# Substitutions in an antibody Fv against a Helicobacter Spx/MgsR regulator

## The starting design

The starting design is an antibody Fv modelled against a Spx/MgsR family transcriptional regulator from Helicobacter.

Target: MKKCAKIYGIRNCGSVQKALKFLELANVRYDFIDFKLNPPSQADITRWCEIFGIESLLNSKGMTYKKLGLGKQNLNLEDKLKQIEQHPTLIKRPIIEIYETLDTKQPKEFLIGFDETKYKATFSDS

Starting Fv: VH: EVQLQQSGAELVKPGSSVKISCKTSGDSNLDYPMNWVKQSHGKSLEWIGNINHFTGETRYNQKFKGKATLTVDKSSSTAYIQLNSLTSEDSAVYYCARRSNNSDYGRPFSFAYWGQGTTLTVSS VL: DIVMTQSPASLSASVGDTVTITCRASEFFKRNLTWYQQKQGGSPQLLVYAATKLADAVPSRFSGSGSGTQFSLKINRLQPEDFGTYYCQHGSYYRSAFGGGTKLEIK

Predicted starting complex, target first:
Amino acid sequence: MKKCAKIYGIRNCGSVQKALKFLELANVRYDFIDFKLNPPSQADITRWCEIFGIESLLNSKGMTYKKLGLGKQNLNLEDKLKQIEQHPTLIKRPIIEIYETLDTKQPKEFLIGFDETKYKATFSDS
Amino acid sequence: EVQLQQSGAELVKPGSSVKISCKTSGDSNLDYPMNWVKQSHGKSLEWIGNINHFTGETRYNQKFKGKATLTVDKSSSTAYIQLNSLTSEDSAVYYCARRSNNSDYGRPFSFAYWGQGTTLTVSS
Amino acid sequence: DIVMTQSPASLSASVGDTVTITCRASEFFKRNLTWYQQKQGGSPQLLVYAATKLADAVPSRFSGSGSGTQFSLKINRLQPEDFGTYYCQHGSYYRSAFGGGTKLEIK
């Protein structure tokens, strides 16, 4: 079974660079999708919110989150999703969608952020 | 604690329609879609589909397209399934279910919370 | 559509026994396999997620294993409260499918 992945993020982000290096060394086929060139759609954001949860999706330690003061606001889900749509750098990165085979049309597994232990468990042959 | 409360049992005639509700309490964000599951004769479970509480976007098992319509009322935290053109084969227990609020990876497609079930009997 | 084939359909066992229930998938996947327990008169309850991880408050005598297309649920030192019906499930963002169930009855 050959796996491939879509990896979403911002090219110069340290976590994204670590993830790309891991995929290269593990011989995982992937497409990199840069948020600056291809901003995520509302459908992408909704899917990721349903998979990861809104609080995990938000990059709460990032400069955009802090500059917007989101930790001090009492935003509901709708408001948080609007903020992400307006400011894609609020999205925790990378996001990885994993296709179990080259012919798979819909991803079956999903990762957020870089975590070497989770990546090893996910991309190992066993 | 998240709880899912379903509407009561229904006894209906063939050819009619029914609408079953599922109210969520204990969850202020409603981040995760509501799933519907049919259990026939107390044995087999079948996934019918799910619906996003916020967007109203639906996904259906192809077997149930045209039979089931999923809707939500976001203001009341209530999801609905409407079943049309009822036959005796639609007699079953219907559950709403959804994933855990825990964001640990590996949990998004497992159903941690289940409603109590709604028995539908379609009888002439 | 993925098909989940569960075996056996029914199983009789005594308190203290060790039993194993199997689930076979028509498509390869690594971890999106869930086990549920349903006691008579109740709703399904989550036992195992991600093929091998125990849900909260589930006793350690339960264990899940497998990957790819072959998965198992093992129950060691069977207790009176363990009798009921067990279901496997595969889920993804787009769809979900259940096995046919295994009824575990007291001998």

Numbering is sequential along each chain. Every structure is predicted, and every effect reflects a computed interface score rather than a measurement.

The heavy chain sits over a helical patch. Heavy-chain Y32, P33, N52, R59 and R99 surround target E50, while heavy-chain F54 and K74 reach the target helix bearing L77 and E78. The light chain lies along the target strand K108 to F110 and hydrogen-bonds to the target's C-terminal end. This design is the first reference, and any design that improves on the reference replaces it.

## Design 1: heavy-chain S103->L and P108->F, light-chain Y94->Q

Together, these substitutions are predicted to be strongly deleterious. In the reference, the serine hydrogen-bonds to target S56, the proline touches target I51, and the tyrosine lies against target Q106 and P107. The variant cannot be placed reliably on the target, so its contacts offer no explanation.

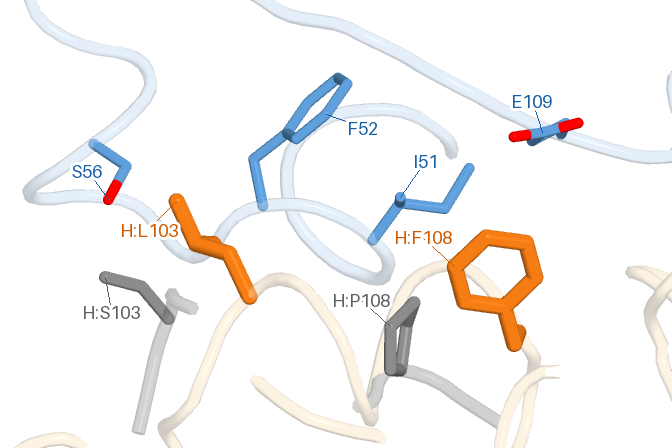
Heavy-chain S103->L and P108->F near target I51, F52, S56 and E109, with old side chains gray, new ones orange and target residues blue. Throughout, dashed lines are the polar contacts of just the one model drawn; only those that persist from model to model count as bonds in the text.

## Design 2: heavy-chain F54->I

Heavy-chain F54->I is computed to be favorable. Isoleucine keeps CDR-H2 against target L77 and E78 but gives up target L81, and light-chain Y93 loses target F110. A compact aliphatic group may fit this helix more easily, though the contacts alone do not explain the gain. This design becomes the reference.

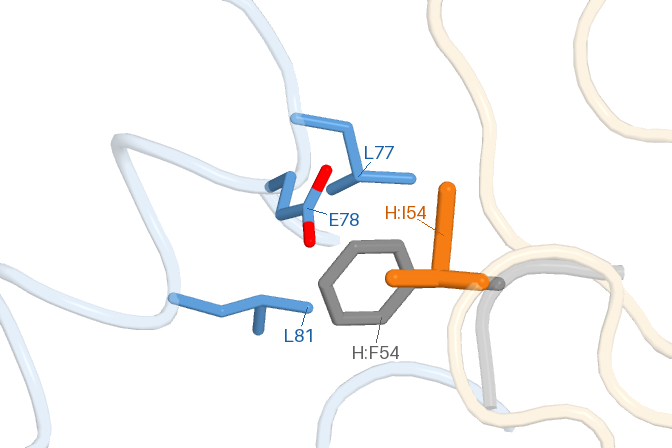
Heavy-chain F54->I beside target L77, E78 and L81.

## Design 3: heavy-chain D31->E and S103->Y, light-chain S92->D

This combination is superior by the score. Heavy-chain D31 touches only target L77 in the reference; the longer glutamate also reaches target G53 and I54, hydrogen-bonding to the latter's backbone. Where heavy-chain S103 grazes target F52 and S56, tyrosine rests against target I51 and F52 and bonds to the backbone of target F110.

Light-chain S92 has no steady partner, whereas aspartate forms a salt bridge with target K108, which light-chain H90 now also engages. Any of these changes could contribute, and all three are carried forward in the new reference.

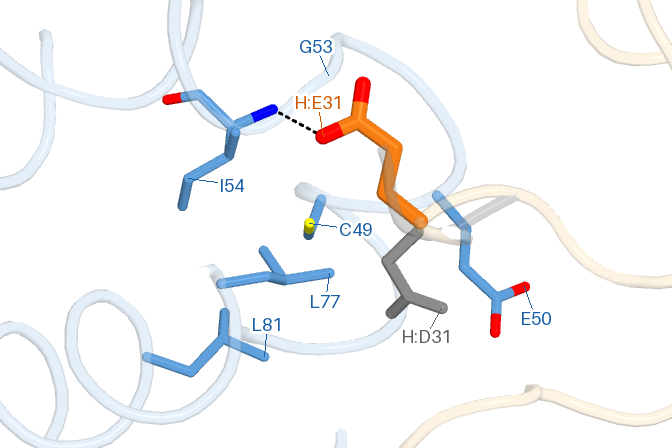
Heavy-chain D31->E with target G53, I54 and L77.

## Design 4: heavy-chain Y105->F

Heavy-chain Y105->F is predicted to be neutral. The CDR-H3 ring stays against target K118 and adds target L111, so the hydroxyl appears dispensable. The reference keeps its tyrosine.

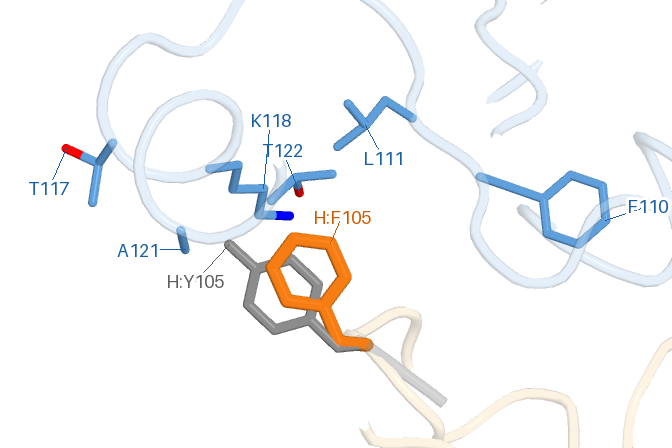
Heavy-chain Y105->F near target L111 and K118.

## Design 5: heavy-chain E31->H

With heavy-chain E31->H, the design is far inferior by the score. The Fv docks differently, placing histidine against target I51 and F110, away from the glutamate's site at target G53, I54 and L77. The acidic side chain may help set the orientation, and it is retained.

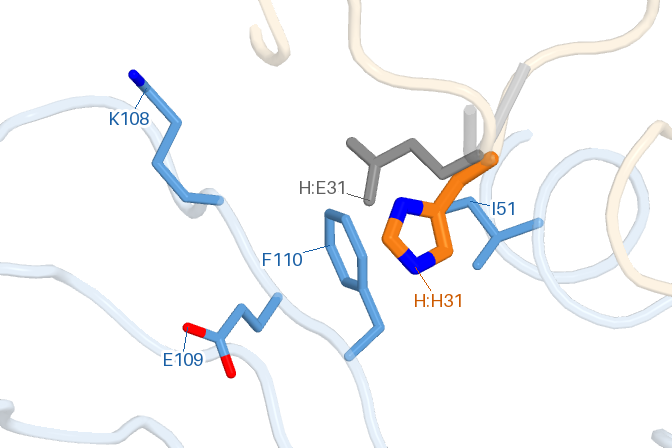
Heavy-chain E31->H with target I51 and F110, the old binder superimposed on the new pose.

## Design 6: heavy-chain Y32->F

The score is essentially unchanged by heavy-chain Y32->F. Either ring covers target E50 and G53, which suggests that the ring matters more than its hydroxyl. Elsewhere, heavy-chain Y105 loses target K118 at no evident cost. The reference stands.

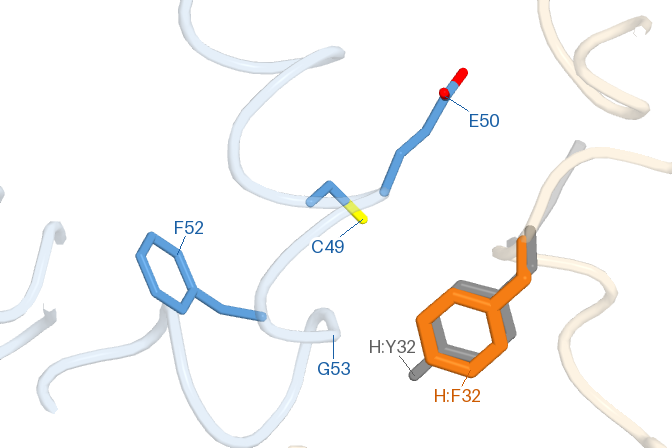
Heavy-chain Y32->F beside target E50 and G53.

## Design 7: heavy-chain R99->Y, light-chain F28->Y and K30->S

These substitutions are computed to be highly unfavorable. Heavy-chain R99 hydrogen-bonds to the backbone of target E50 and I51, but tyrosine keeps only the bond to E50. The ring at light-chain 28 moves from target E100 to M1.

Light-chain S30 touches target E109 in place of lysine's backbone bonds to target A121, T122 and S124, and light-chain R31 switches its salt bridge from target E109 to D125. Losing long donors that reach backbone carbonyls is a plausible cause, although no substitution is isolated.

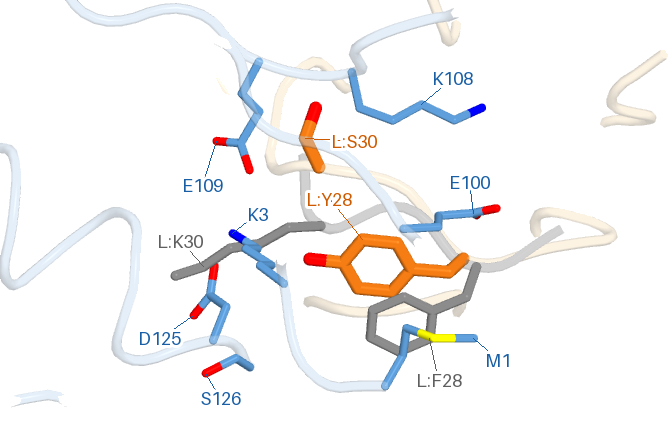
Light-chain K30->S and F28->Y among target M1, E100, E109 and D125.

## Design 8: heavy-chain L30->R, Y32->Q and P33->M

The altered CDR-H1 is predicted to be markedly deleterious. Arginine forms a salt bridge with target E55, where leucine only brushes target L77. Glutamine meets target C49 and L77 instead of E50 and G53, while methionine stays on target E50.

The pose shifts, breaking the backbone bonds from heavy-chain E31 to target I54 and from heavy-chain R99 to target I51. The new salt bridge apparently cannot offset this displacement.

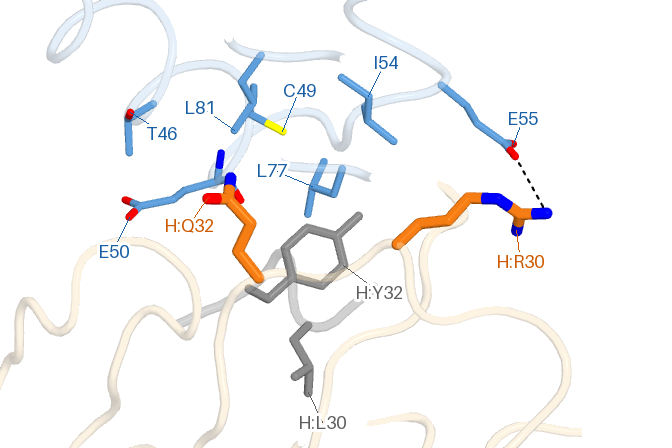
Heavy-chain Y32->Q and L30->R with target C49, E50, E55 and L77.

## Design 9: heavy-chain Y32->L, I54->P and Y103->H

By the score, this set is greatly inferior. Leucine scarcely reaches target E50, and proline holds target L77 but not E78. Histidine still meets target I51 and F52, but its backbone bond goes to target I51 instead of F110. Heavy-chain P108 also loses target I51. Thinner packing at several sites probably adds up.

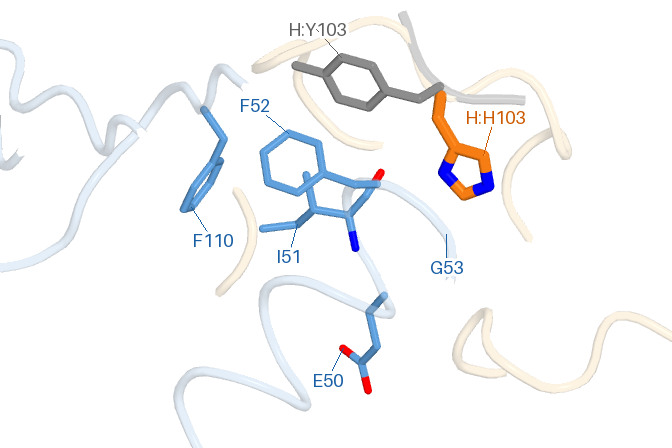
Heavy-chain Y103->H near target I51, F52 and F110.

## Design 10: light-chain N32->Y

Light-chain N32->Y is computed to be unfavorable. The small amide hydrogen-bonds to the backbone of target K108, whereas the ring leans on target E109. Hydrogen bonds from light-chain H90 to target K108 and from light-chain K30 to target T122 also disappear. Added bulk seems to disturb a close polar fit along the strand.

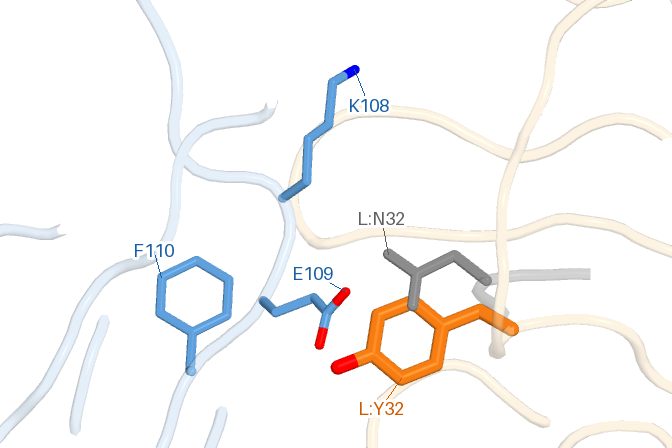
Light-chain N32->Y beside target K108, E109 and F110.

## Design 11: heavy-chain P33->L

On its own, heavy-chain P33->L is predicted to be strongly deleterious. Leucine still touches target E50, but heavy-chain E31 loses its bond to target I54, and heavy-chain P108 and F109 lose target I51 and F110, respectively. New hydrogen bonds from light-chain Y93 and Y94 do not compensate. Proline's compact, rigid ring probably lets the neighboring loops seat properly.

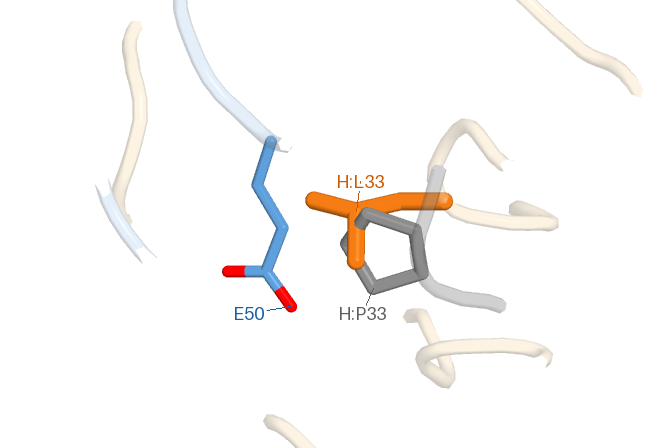
Heavy-chain P33->L next to target E50.

## Design 12: heavy-chain P33->V and Y103->P, light-chain R95->K

This design is far inferior by the score. Valine stays against target E50, and light-chain K95, like the arginine, leaves a positive charge near target K108. Proline at heavy-chain 103 makes no lasting contact, forfeiting the tyrosine's hold on target I51, F52 and F110. Heavy-chain E31 again loses its backbone bond. Either heavy-chain substitution could account for much of the loss.

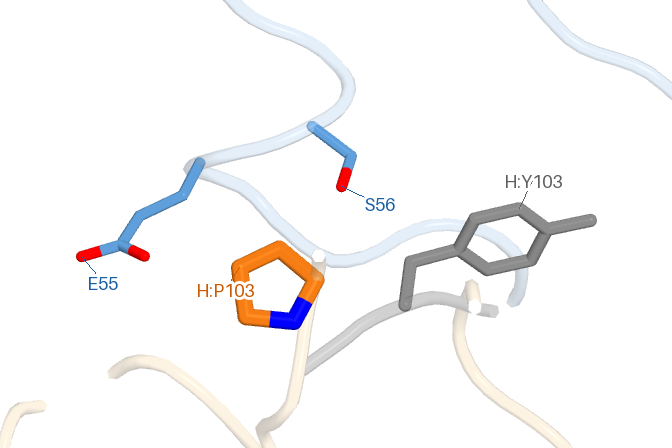
Heavy-chain Y103->P with target E55 and S56, the old binder superimposed on the new pose.

## Design 13: heavy-chain N29->F and Y103->F, light-chain N32->H

The combined effect is computed to be very unfavorable. Heavy-chain 29 has no steady contact before or after. Heavy-chain F103 keeps target I51 and F52 but lacks the hydroxyl to bond to target F110.

Light-chain H32 trades the backbone bond to target K108 for contact with target E109, and light-chain R31 loses its salt bridge there. The resemblance to design 10 suggests that the light-chain substitution contributes.

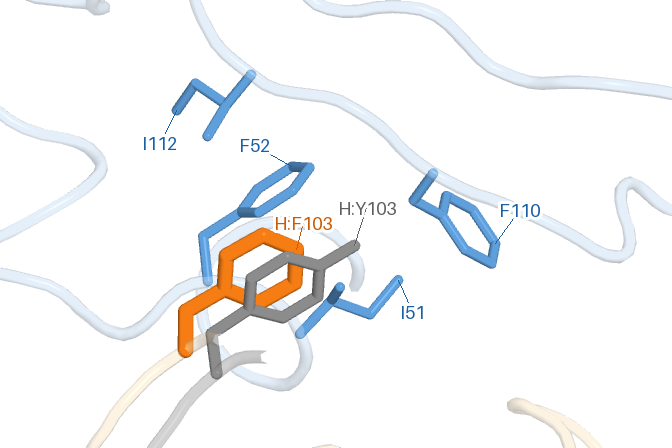
Heavy-chain Y103->F among target I51, F52, F110 and I112.

## Design 14: heavy-chain R99->K, light-chain F29->H and K30->M

These substitutions are predicted to be deleterious. Heavy-chain K99 keeps the charge but only skims target E50 and I51, without arginine's backbone bonds. Light-chain 29 remains peripheral, near target E100. Light-chain M30 cannot donate lysine's hydrogen bonds to the target's C-terminal end, and light-chain H90 loses target K108. As in design 7, lost backbone bonds are a likely cause.

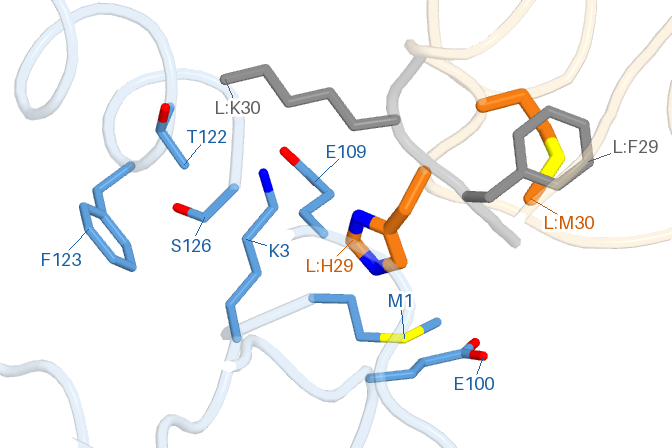
Light-chain K30->M and F29->H near target E100, T122 and S126.

## Design 15: heavy-chain Y103->W

Heavy-chain Y103->W is predicted to be neutral. The indole covers target I51 and F52 without bonding to target F110, while light-chain K30 and Y94 gain contacts. That bond therefore seems replaceable when a large ring preserves the packing. The reference keeps tyrosine.

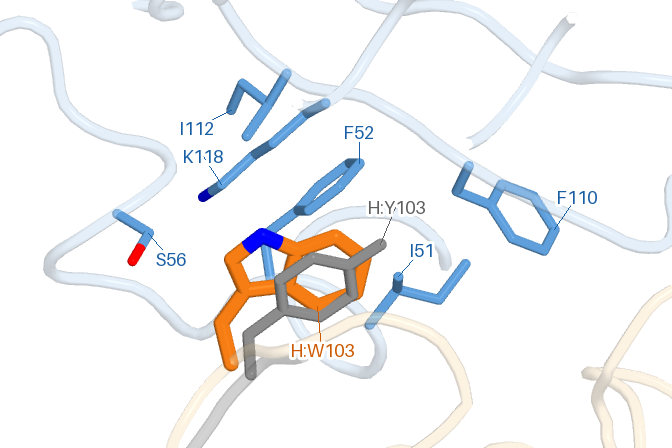
Heavy-chain Y103->W with target I51, F52 and F110.

## The best design

Design 3 is the best overall and is far superior to the start by the score. It carries heavy-chain D31->E, F54->I and S103->Y with light-chain S92->D, and its interface is predicted with confidence.

Final Fv: VH: EVQLQQSGAELVKPGSSVKISCKTSGDSNLEYPMNWVKQSHGKSLEWIGNINHITGETRYNQKFKGKATLTVDKSSSTAYIQLNSLTSEDSAVYYCARRSNNYDYGRPFSFAYWGQGTTLTVSS VL: DIVMTQSPASLSASVGDTVTITCRASEFFKRNLTWYQQKQGGSPQLLVYAATKLADAVPSRFSGSGSGTQFSLKINRLQPEDFGTYYCQHGDYYRSAFGGGTKLEIK

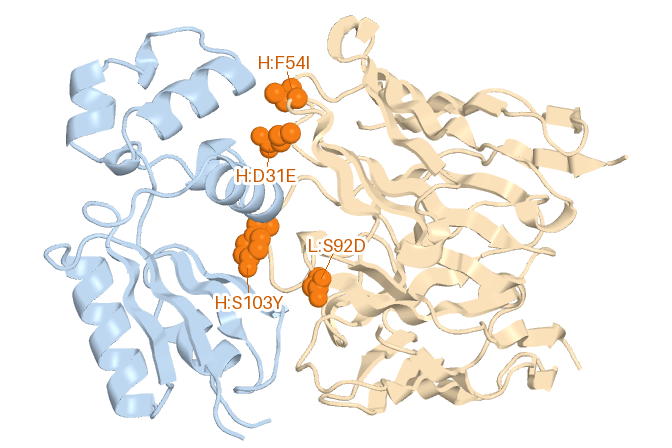
The final complex, with the target pale blue, the binder pale orange and side chains that differ from the start as orange spheres.

## What this target wants from a binder

Around target E50, the predictions favor proline at heavy-chain 33, an aromatic ring at 32 and glutamate at 31, with heavy-chain N52, R59 and R99 as polar partners. They prefer isoleucine to phenylalanine at heavy-chain 54, and accept tyrosine or tryptophan at heavy-chain 103 over target I51 and F52.

Along the strand, the favored design offers complementary charges, light-chain E27 and D92 for target K108 and light-chain R31 for target E109, while light-chain N32 and K30 bond to the target backbone. Support for heavy-chain R99 and light-chain K30 and D92 comes only from combined substitutions, and the unvaried positions are supported only by their contacts.

The predictions argue against histidine at heavy-chain 31, larger residues at heavy-chain 33 and rings at light-chain 32. More broadly, they disfavor new contacts that come at the cost of loop seating and the network of hydrogen bonds to the target's backbone.